Substitutions in a minibinder for a DUF3052 protein

The target is a DUF3052 domain-containing protein from Bacteroidota.

Target sequence: MQETIKKFKFKDKGIVLNAPDSLEDKFVELGFETSLHKEDKSKNTLVFINNQKEYLDFLTNSLERIEDDSVLWFGYPKGTSKIKTDINRDTIRTTGEEFGITTVTAVSINETWSALRFRPIDKVGKR

Starting binder sequence: MSMMEEFIAAAREAYADGPKMLAYVELIYEVLAEAPPARRRKLLRHFIRKLRRRIGLKRAGINPDQQ

Co-folded model of the target and the binder:
């Protein structure tokens, strides 16, 4: 897990949201918090999403709590997993673009989960 | 008419012939109904503008997916 977490390039301890129970405990042991703060925007964030509804819920209700152009990752089920889902790498990218963010890189978390890093569209490929 | 009603009416017109996109936009409608009012208004303005542009392009005989 520590080797995998290094791939996220978090600048400090982060916030992990909606993680599977088996993964949440591992993140908490490594010092991650599991809820957004009211006072401060999050600078290092990993959000697990199982489906389009969870993704849209975050984009609509929680994206404003994420610091602009901070470290933001979405974890999603791999196409080879047993998790039934209506999202994949392409739909996650195109949906995020409707909310002003787009993908820049991907990592594998484990055999079930991948993660995509997002940045504001106007920051990608230019700076 | 409310912005929520305007949004869903525009969505149904814009994607009448695209069931996957209509299902996606109807899911956005469901999520927006629970959003904080200020965030909801901001997003509704954005989406209604895009839907109206799509409707206008279709009425002009322009394929909106080429933009």
């Amino acid at each position: 897990m520590q080797e995998t977490i290094k791939k996220f390039k978090f600048k400090d301890k982060g916030i992990v949201l909606n993680a599977p129970d088996s993964l949440e405990d591992k993140f908490v042991e490594l010092g991650f918090e599991t809820s957004l703060h009211k006072e401060d925007k999050s600078k290092n964030t990993l959000v697990f999403i199982n489906n389009q509804k969870e993704y849209l819920d975050f984009l609509t209700n929680s994206l404003e709590r994420i610091e602009d152009d901070s470290v933001l990752w979405f974890g999603y089920p791999k196409g080879t997993s047993k998790i039934k889902t209506d999202i994949n790498r392409d739909t996650i990218r195109t949906t995020g673009e409707e909310f002003g963010i787009t993908t820049v890189t991907a990592v594998s978390i484990n055999e079930t989960w991948s993660a995509l890093r997002f940045r504001p569209i106007d920051k990608v490929g230019k700076r | 008419m409310s912005m929520m009603e305007e949004f869903i009416a525009a969505a149904r017109e814009a994607y009448a012939d695209g069931p996957k996109m209509l299902a996606y936009v109807e899911l956005i409608y469901e999520v927006l109904a629970e959003a904080p009012p200020a965030r909801r208004r901001k997003l509704l303005r954005h989406f209604i503008r895009k839907l109206r542009r799509r409707i206008g392009l279709k009425r002009a005989g322009i394929n909106p997916d080429q933009q």

Every structure and every effect on binding described here is predicted by computation, not measured.

How does L27Q, in the binder's second helix, change affinity for the target? It probably lowers it. Neither the variant nor the starting design can be placed reliably on the target, so contacts cannot explain why a polar amide does worse than leucine. The starting design remains the parent sequence, the best so far and the basis for the next step.

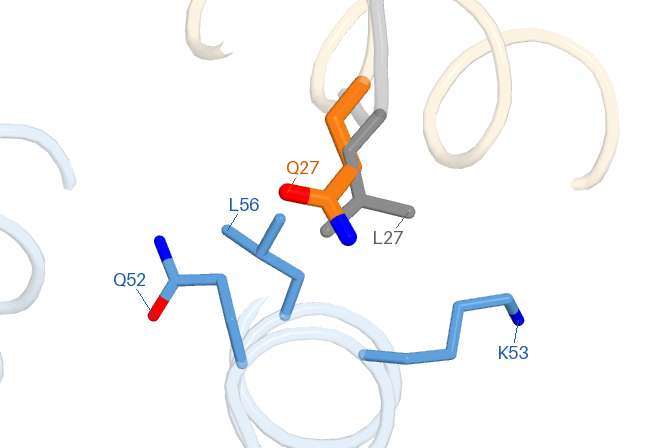
L27Q beside target Q52, K53 and L56, with the old side chain gray, the new one orange and target residues blue. Here and below, any dashes link polar atoms that lie close in one sampled model; the text follows the consensus of the predictions, so the two can differ.

Would F47L, in helix 3, make binding weaker or stronger than in the parent sequence? Weaker, most likely. Again neither complex is modelled with confidence, so a need for the larger aromatic side chain is only a guess. F47 stays.

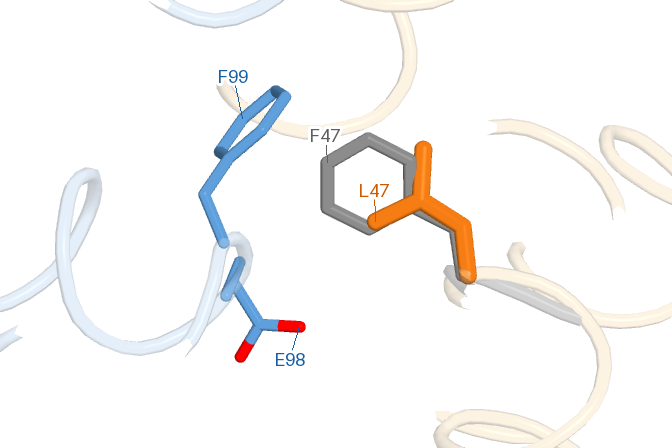
F47L near target E98 and F99, with the old binder laid onto the new pose.

What is the predicted effect of I28L, in helix 2, on binding? Positive. The binder now takes a definite position, with L28 against target L56. Isoleucine and leucine are equal in size, so the gain may come from shape: leucine branches farther from the backbone and suits a helix better. I28L enters the parent sequence.

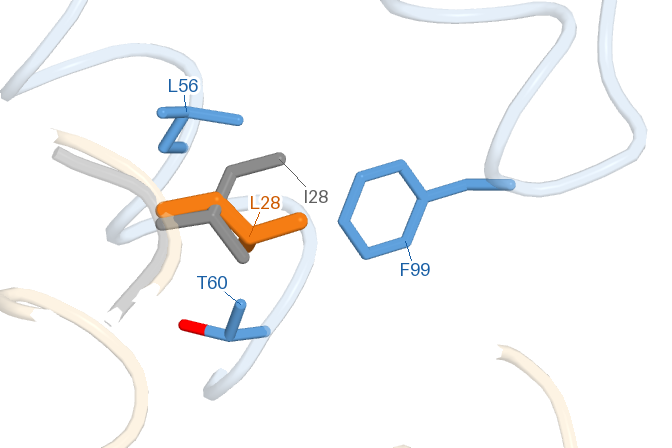
I28L with target L56, T60 and F99.

What would you expect Y24M, in helix 2, to do to the strength of binding, if anything? Probably weaken it greatly. Binder Y24 lies against target L56, T95 and E98, whereas the methionine variant has no dependable placement. In this sequence, the broad ring may be needed to steady the interface. The substitution is dropped.

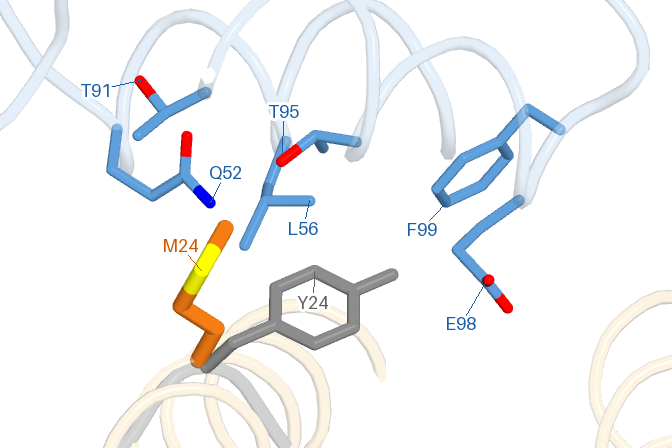
Y24M laid onto the earlier design's pose, near target L56, T95, E98 and F99.

Is the K50L variant, altered in helix 3, a stronger or weaker binder than the parent sequence? Neither; it is predicted to be about on par. Binder K50 forms a salt bridge with target E98, which leucine only grazes. The charge pair seems to add little, perhaps because water competes for both partners. K50 is retained.

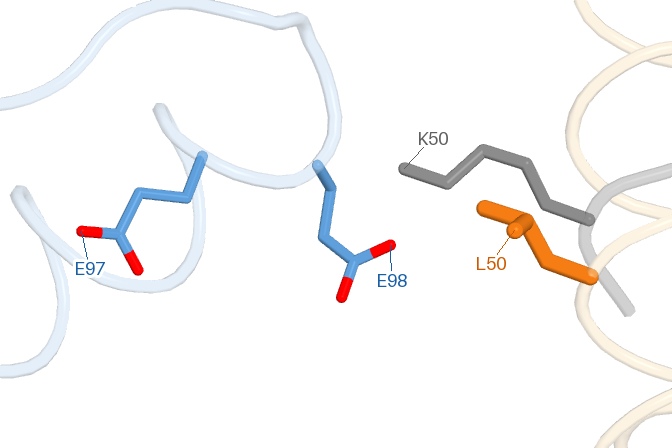
K50L with target E97 and E98.

Would the loop variant P36R be expected to bind less well than the parent sequence? No; much better binding is predicted. Proline only brushes target N61, while arginine reaches target E64 and forms a salt bridge. Binder R39 gives up its packing against that glutamate, but the new pairing of opposite charges appears to outweigh the loss. P36R is carried forward.

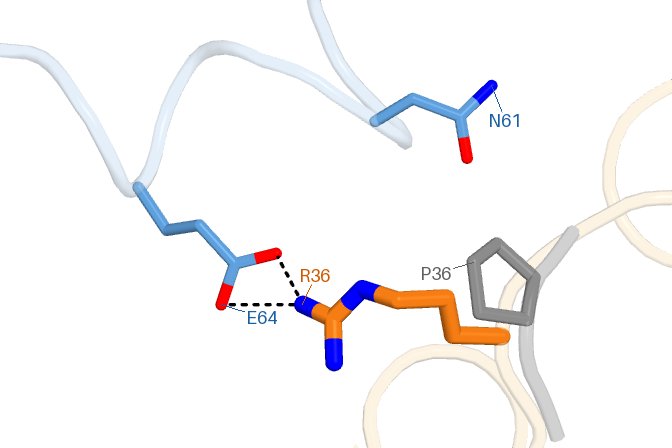
P36R with target N61 and E64.

How does V25Y/K42E, in helices 2 and 3, change affinity? It probably raises it. Binder V25 has no lasting contact with the target, while Y25 lightly touches target E98. Position 42 makes no steady contact before or after, and binder R39 loses a salt bridge to target E64. These contacts do not readily explain the gain, and neither substitution can be credited alone. Both join the parent sequence.

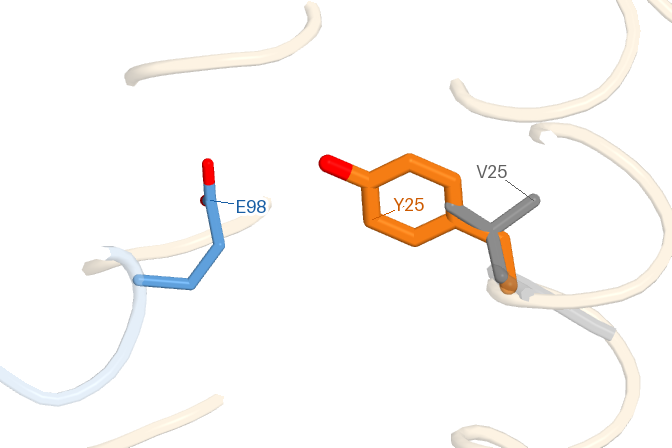
V25Y with target E98.

Would R39E/L43M, both in helix 3, make binding weaker or stronger? Far weaker, most likely. Binder R39 hydrogen-bonds to the backbone of target L59 and T60 and leans on the latter, while binder L43 sits against target T60 and F99. The variant cannot be placed with confidence. Glutamate cannot donate arginine's hydrogen bonds and may be repelled by target E64, though methionine could share the blame. Neither is kept.

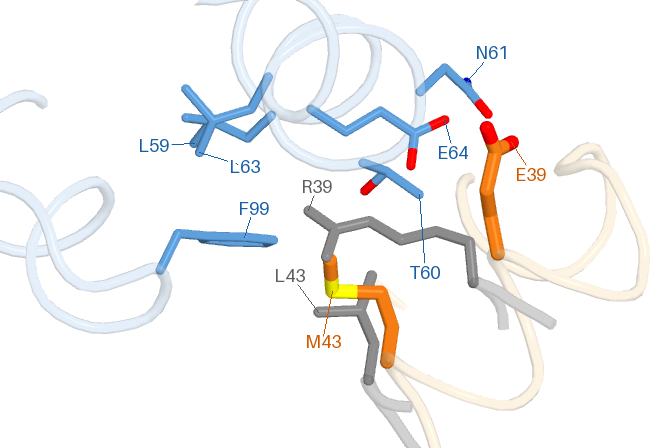
R39E/L43M with target L59, T60, E64 and F99.

What is the predicted effect of L27K/L43P, in helices 2 and 3, on binding? Strongly negative. Binder L27 rests against target Q52, K53 and L56, and binder L43 against target T60 and F99; after the change, no reliable complex emerges. Lysine would bring a positive charge near target K53, and proline tends to break helices. Either could be responsible, and the parent sequence stands.

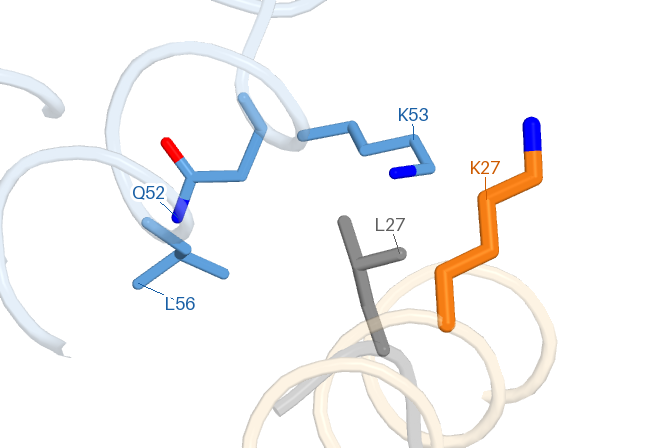
L27K with target Q52, K53 and L56.

What would you expect Y24M to do to binding now that the parent sequence also carries V25Y/P36R/K42E? Probably strengthen it. Here binder Y24 contacts only target L56, whereas the flexible methionine lies along target L56, T95 and E98. Binder M21 and Y25 also settle against target E98, with Y25 adding a hydrogen bond, although binder V31 loses touch with target D57.

The same substitution was very harmful earlier, so its effect depends on the surrounding sequence. Plausibly the intervening changes hold the binder well enough for helix 2 to benefit from a more pliable side chain. This time Y24M is kept.

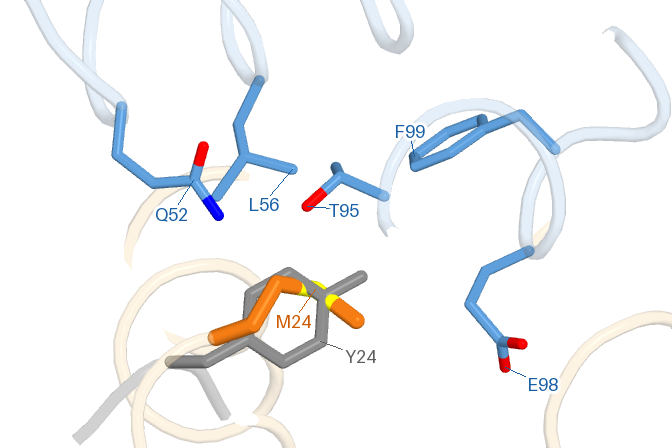
Y24M with target Q52, L56, T95, E98 and F99.

Is the I62L variant, altered in a loop near the binder's C terminus, a stronger or weaker binder? Probably neither. Both side chains lack any steady contact with the target, which may be why swapping one for the other matters so little. I62 stays.

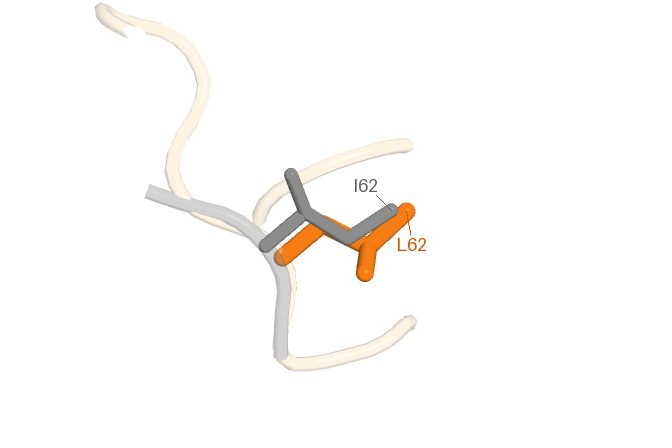
I62L, with no target residue close enough to be drawn.

Would F47R, in helix 3, be expected to weaken binding? Yes, much weaker binding is predicted. Binder F47 presses against target E98 and F99. Arginine instead forms a salt bridge and a backbone hydrogen bond with target E98. Meanwhile binder Y25 and L43 lose their packing against target E98 and F99, respectively, and binder R39 loses its hydrogen bond to target L59. The new polar bonds apparently cannot replace a well-seated hydrophobic ring, and F47 stays.

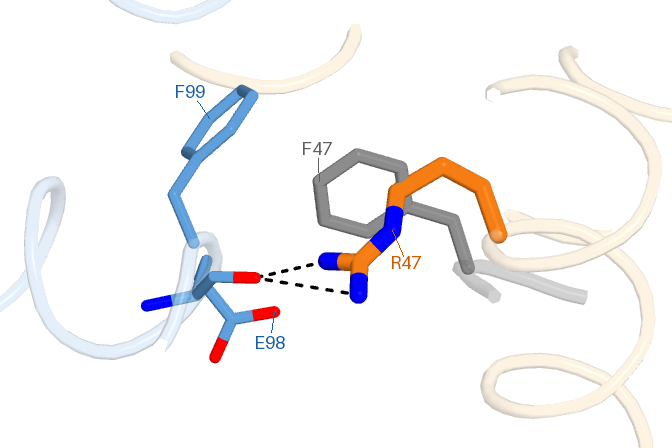
F47R with target E98 and F99.

How does A35S, in the loop between helices 2 and 3, change affinity? It probably leaves it unchanged. Alanine and serine both just skim target T60 and N61, so the added hydroxyl seems to find no useful partner. The parent sequence keeps A35.

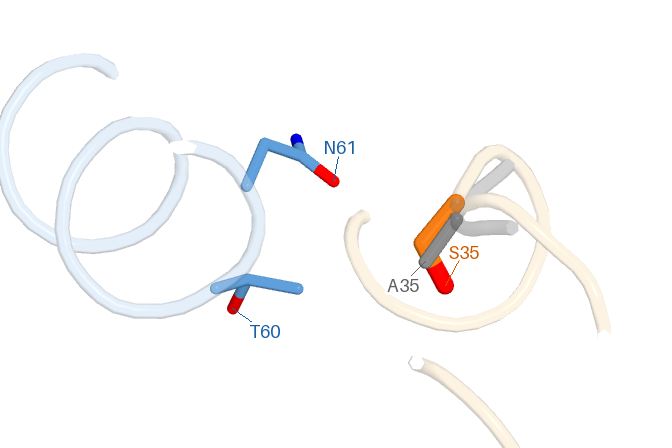
A35S with target T60 and N61.

Would A10L/V31I, in helices 1 and 2, make binding weaker or stronger? Probably neither; the two designs are roughly equal. Position 10 has no steady target contact in either form. Binder V31 meets target L56 and T60, and isoleucine keeps these while also reaching target D57. The extra contact brings the pair no evident advantage, and neither substitution is adopted.

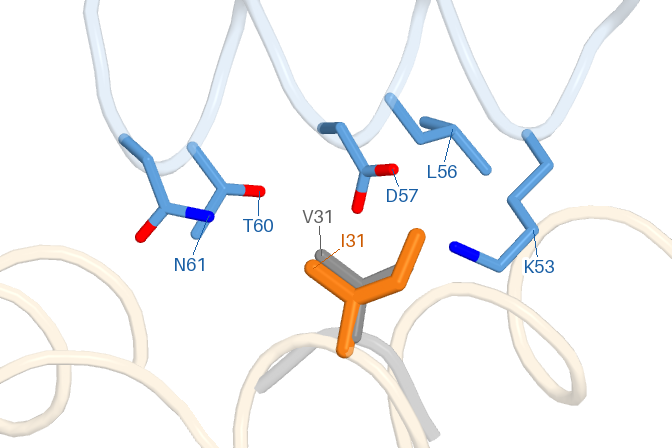
V31I with target L56, D57 and T60.

What is the predicted effect of Y15N, in helix 1, on binding? Negative. Binder Y15 makes only glancing contact with target E98, and asparagine makes none that lasts. Yet binder M24 also loses its packing against target L56 and T95, as does binder Y25 against target E98. This suggests that the large ring supports helix 2 in its binding position. Y15 is retained.

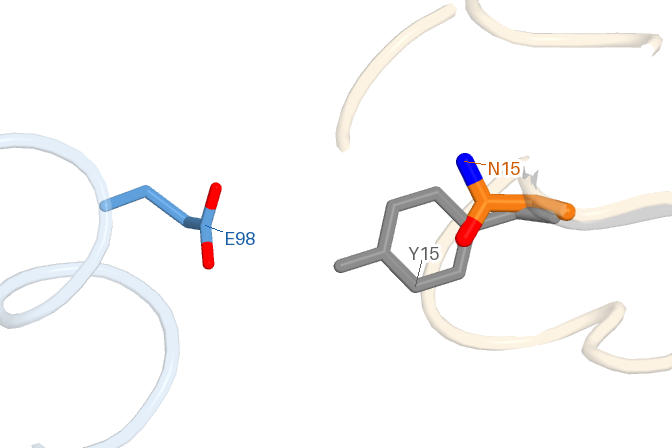
Y15N with target E98.

What would you expect R36H/K50H, in the loop and helix 3, to do to binding? Probably weaken it sharply. In the parent sequence, R36 pairs with target E64 and K50 lies against target E98; the variant has no trustworthy placement. Histidine is shorter and mostly uncharged at neutral pH. Earlier steps make the lost R36 salt bridge the likelier cause, but this step does not separate the substitutions. Both are dropped.

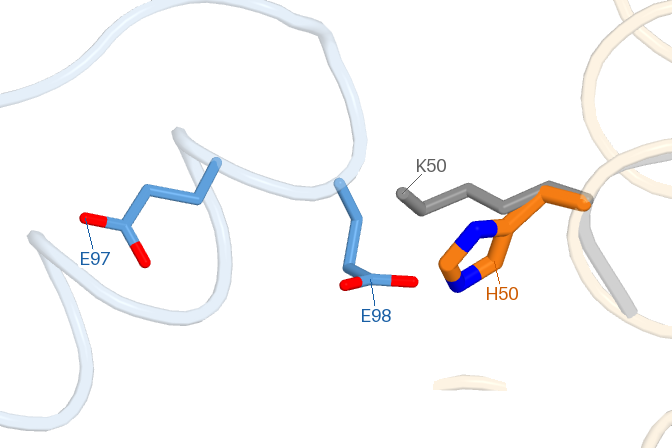
K50H laid onto the earlier design's pose, near target E97 and E98.

Is the M24R variant, altered in helix 2, a stronger or weaker binder than the parent sequence? Weaker, by prediction. Methionine's close fit against target L56, T95 and E98 gives way to hydrogen bonds with target T94 and T95, and binder M21 and Y25 lose their packing against target E98. Nonpolar contact seems to be worth more here than the added polar bonds. M24 stays.

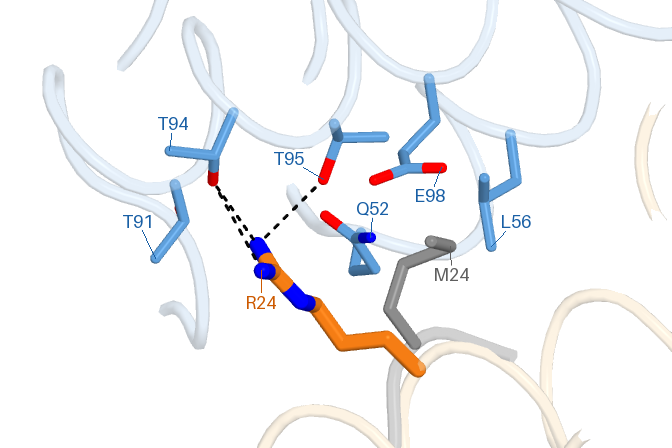
M24R with target L56, T94, T95 and E98.

Would the helix 3 variant F47K be expected to bind less well than the parent sequence? Yes, weaker binding is predicted. Lysine trades the ring's contact with target E98 and F99 for a salt bridge and a backbone hydrogen bond to that glutamate. Binder V31 gains contact with target D57, but binder M24 and Y25 lose packing against target T95 and E98, respectively, and binder H46 loses its hydrogen bond to the target E98 backbone. With leucine and arginine also faring worse, the site appears to prefer an aromatic ring. F47 is kept.

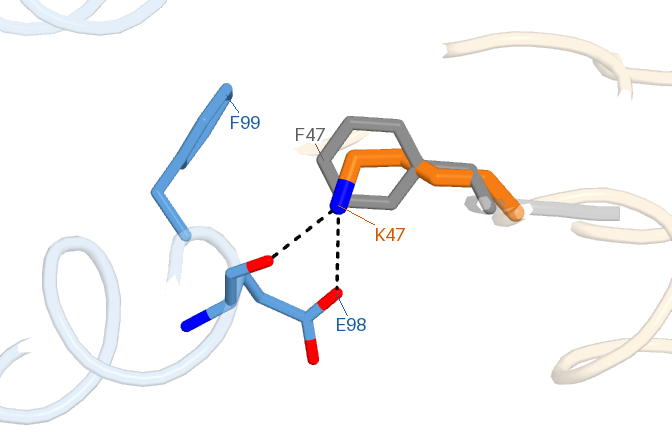
F47K with target E98 and F99.

How does R39H, in helix 3, change affinity? It probably lowers it greatly. Binder R39 lies across target T60 and hydrogen-bonds to the backbone of target L59 and T60, while the histidine variant finds no convincing position. Histidine likely lacks the reach and charge to engage that backbone in the same way. R39 stays.

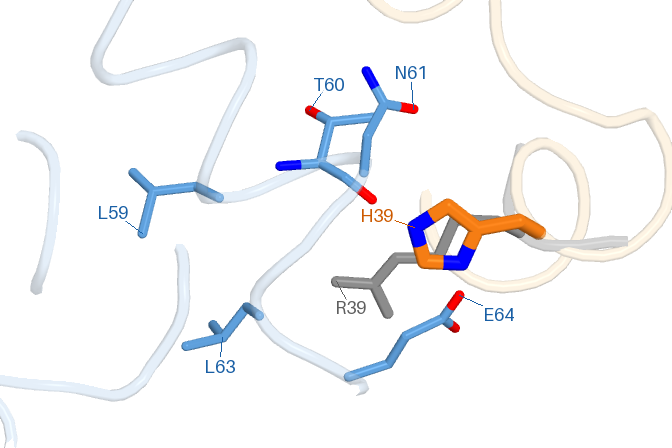
R39H laid onto the earlier design's pose, near target L59, T60 and E64.

The best design overall carries Y24M/V25Y/I28L/P36R/K42E and is predicted to bind far better than the start, with a confidently modelled interface.

Its sequence is: MSMMEEFIAAAREAYADGPKMLAMYELLYEVLAEARPARRRELLRHFIRKLRRRIGLKRAGINPDQQ

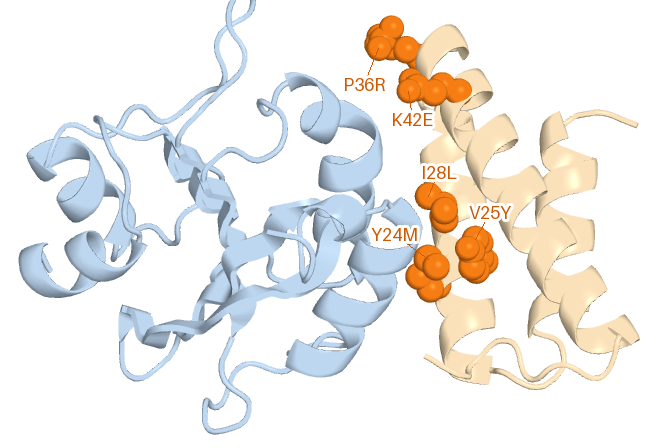
The whole final complex, with the target pale blue, the binder pale orange and side chains that differ from the start as orange spheres.

Against this target, the predictions favor a hydrophobic face covering the helical surface around target L56, T60, T95 and F99. Binder M24, L27, L28 and V31 supply it from helix 2, and L43 and the aromatic F47 from helix 3. Methionine is preferred at position 24 only in the later sequence, and Y15 appears to support the interface indirectly.

Around that face, the predictions favor arginine at binder position 36 to pair with target E64, and at position 39 to reach the backbone of target L59 and T60. Target E98 is surrounded by binder M21, M24, Y25, F47 and K50, with hydrogen bonds from binder Y25 and H46, and does not seem to need a salt bridge. Binder positions 10, 31, 35 and 62 tolerate the substitutions tried, and position 50 tolerates leucine. The predictions disfavor polar or charged replacements at 24, 27 and 47, asparagine in place of Y15, and loss of arginine at 39 or, probably, 36. Proline within helix 3 is also likely best avoided, although it is tried only alongside another substitution.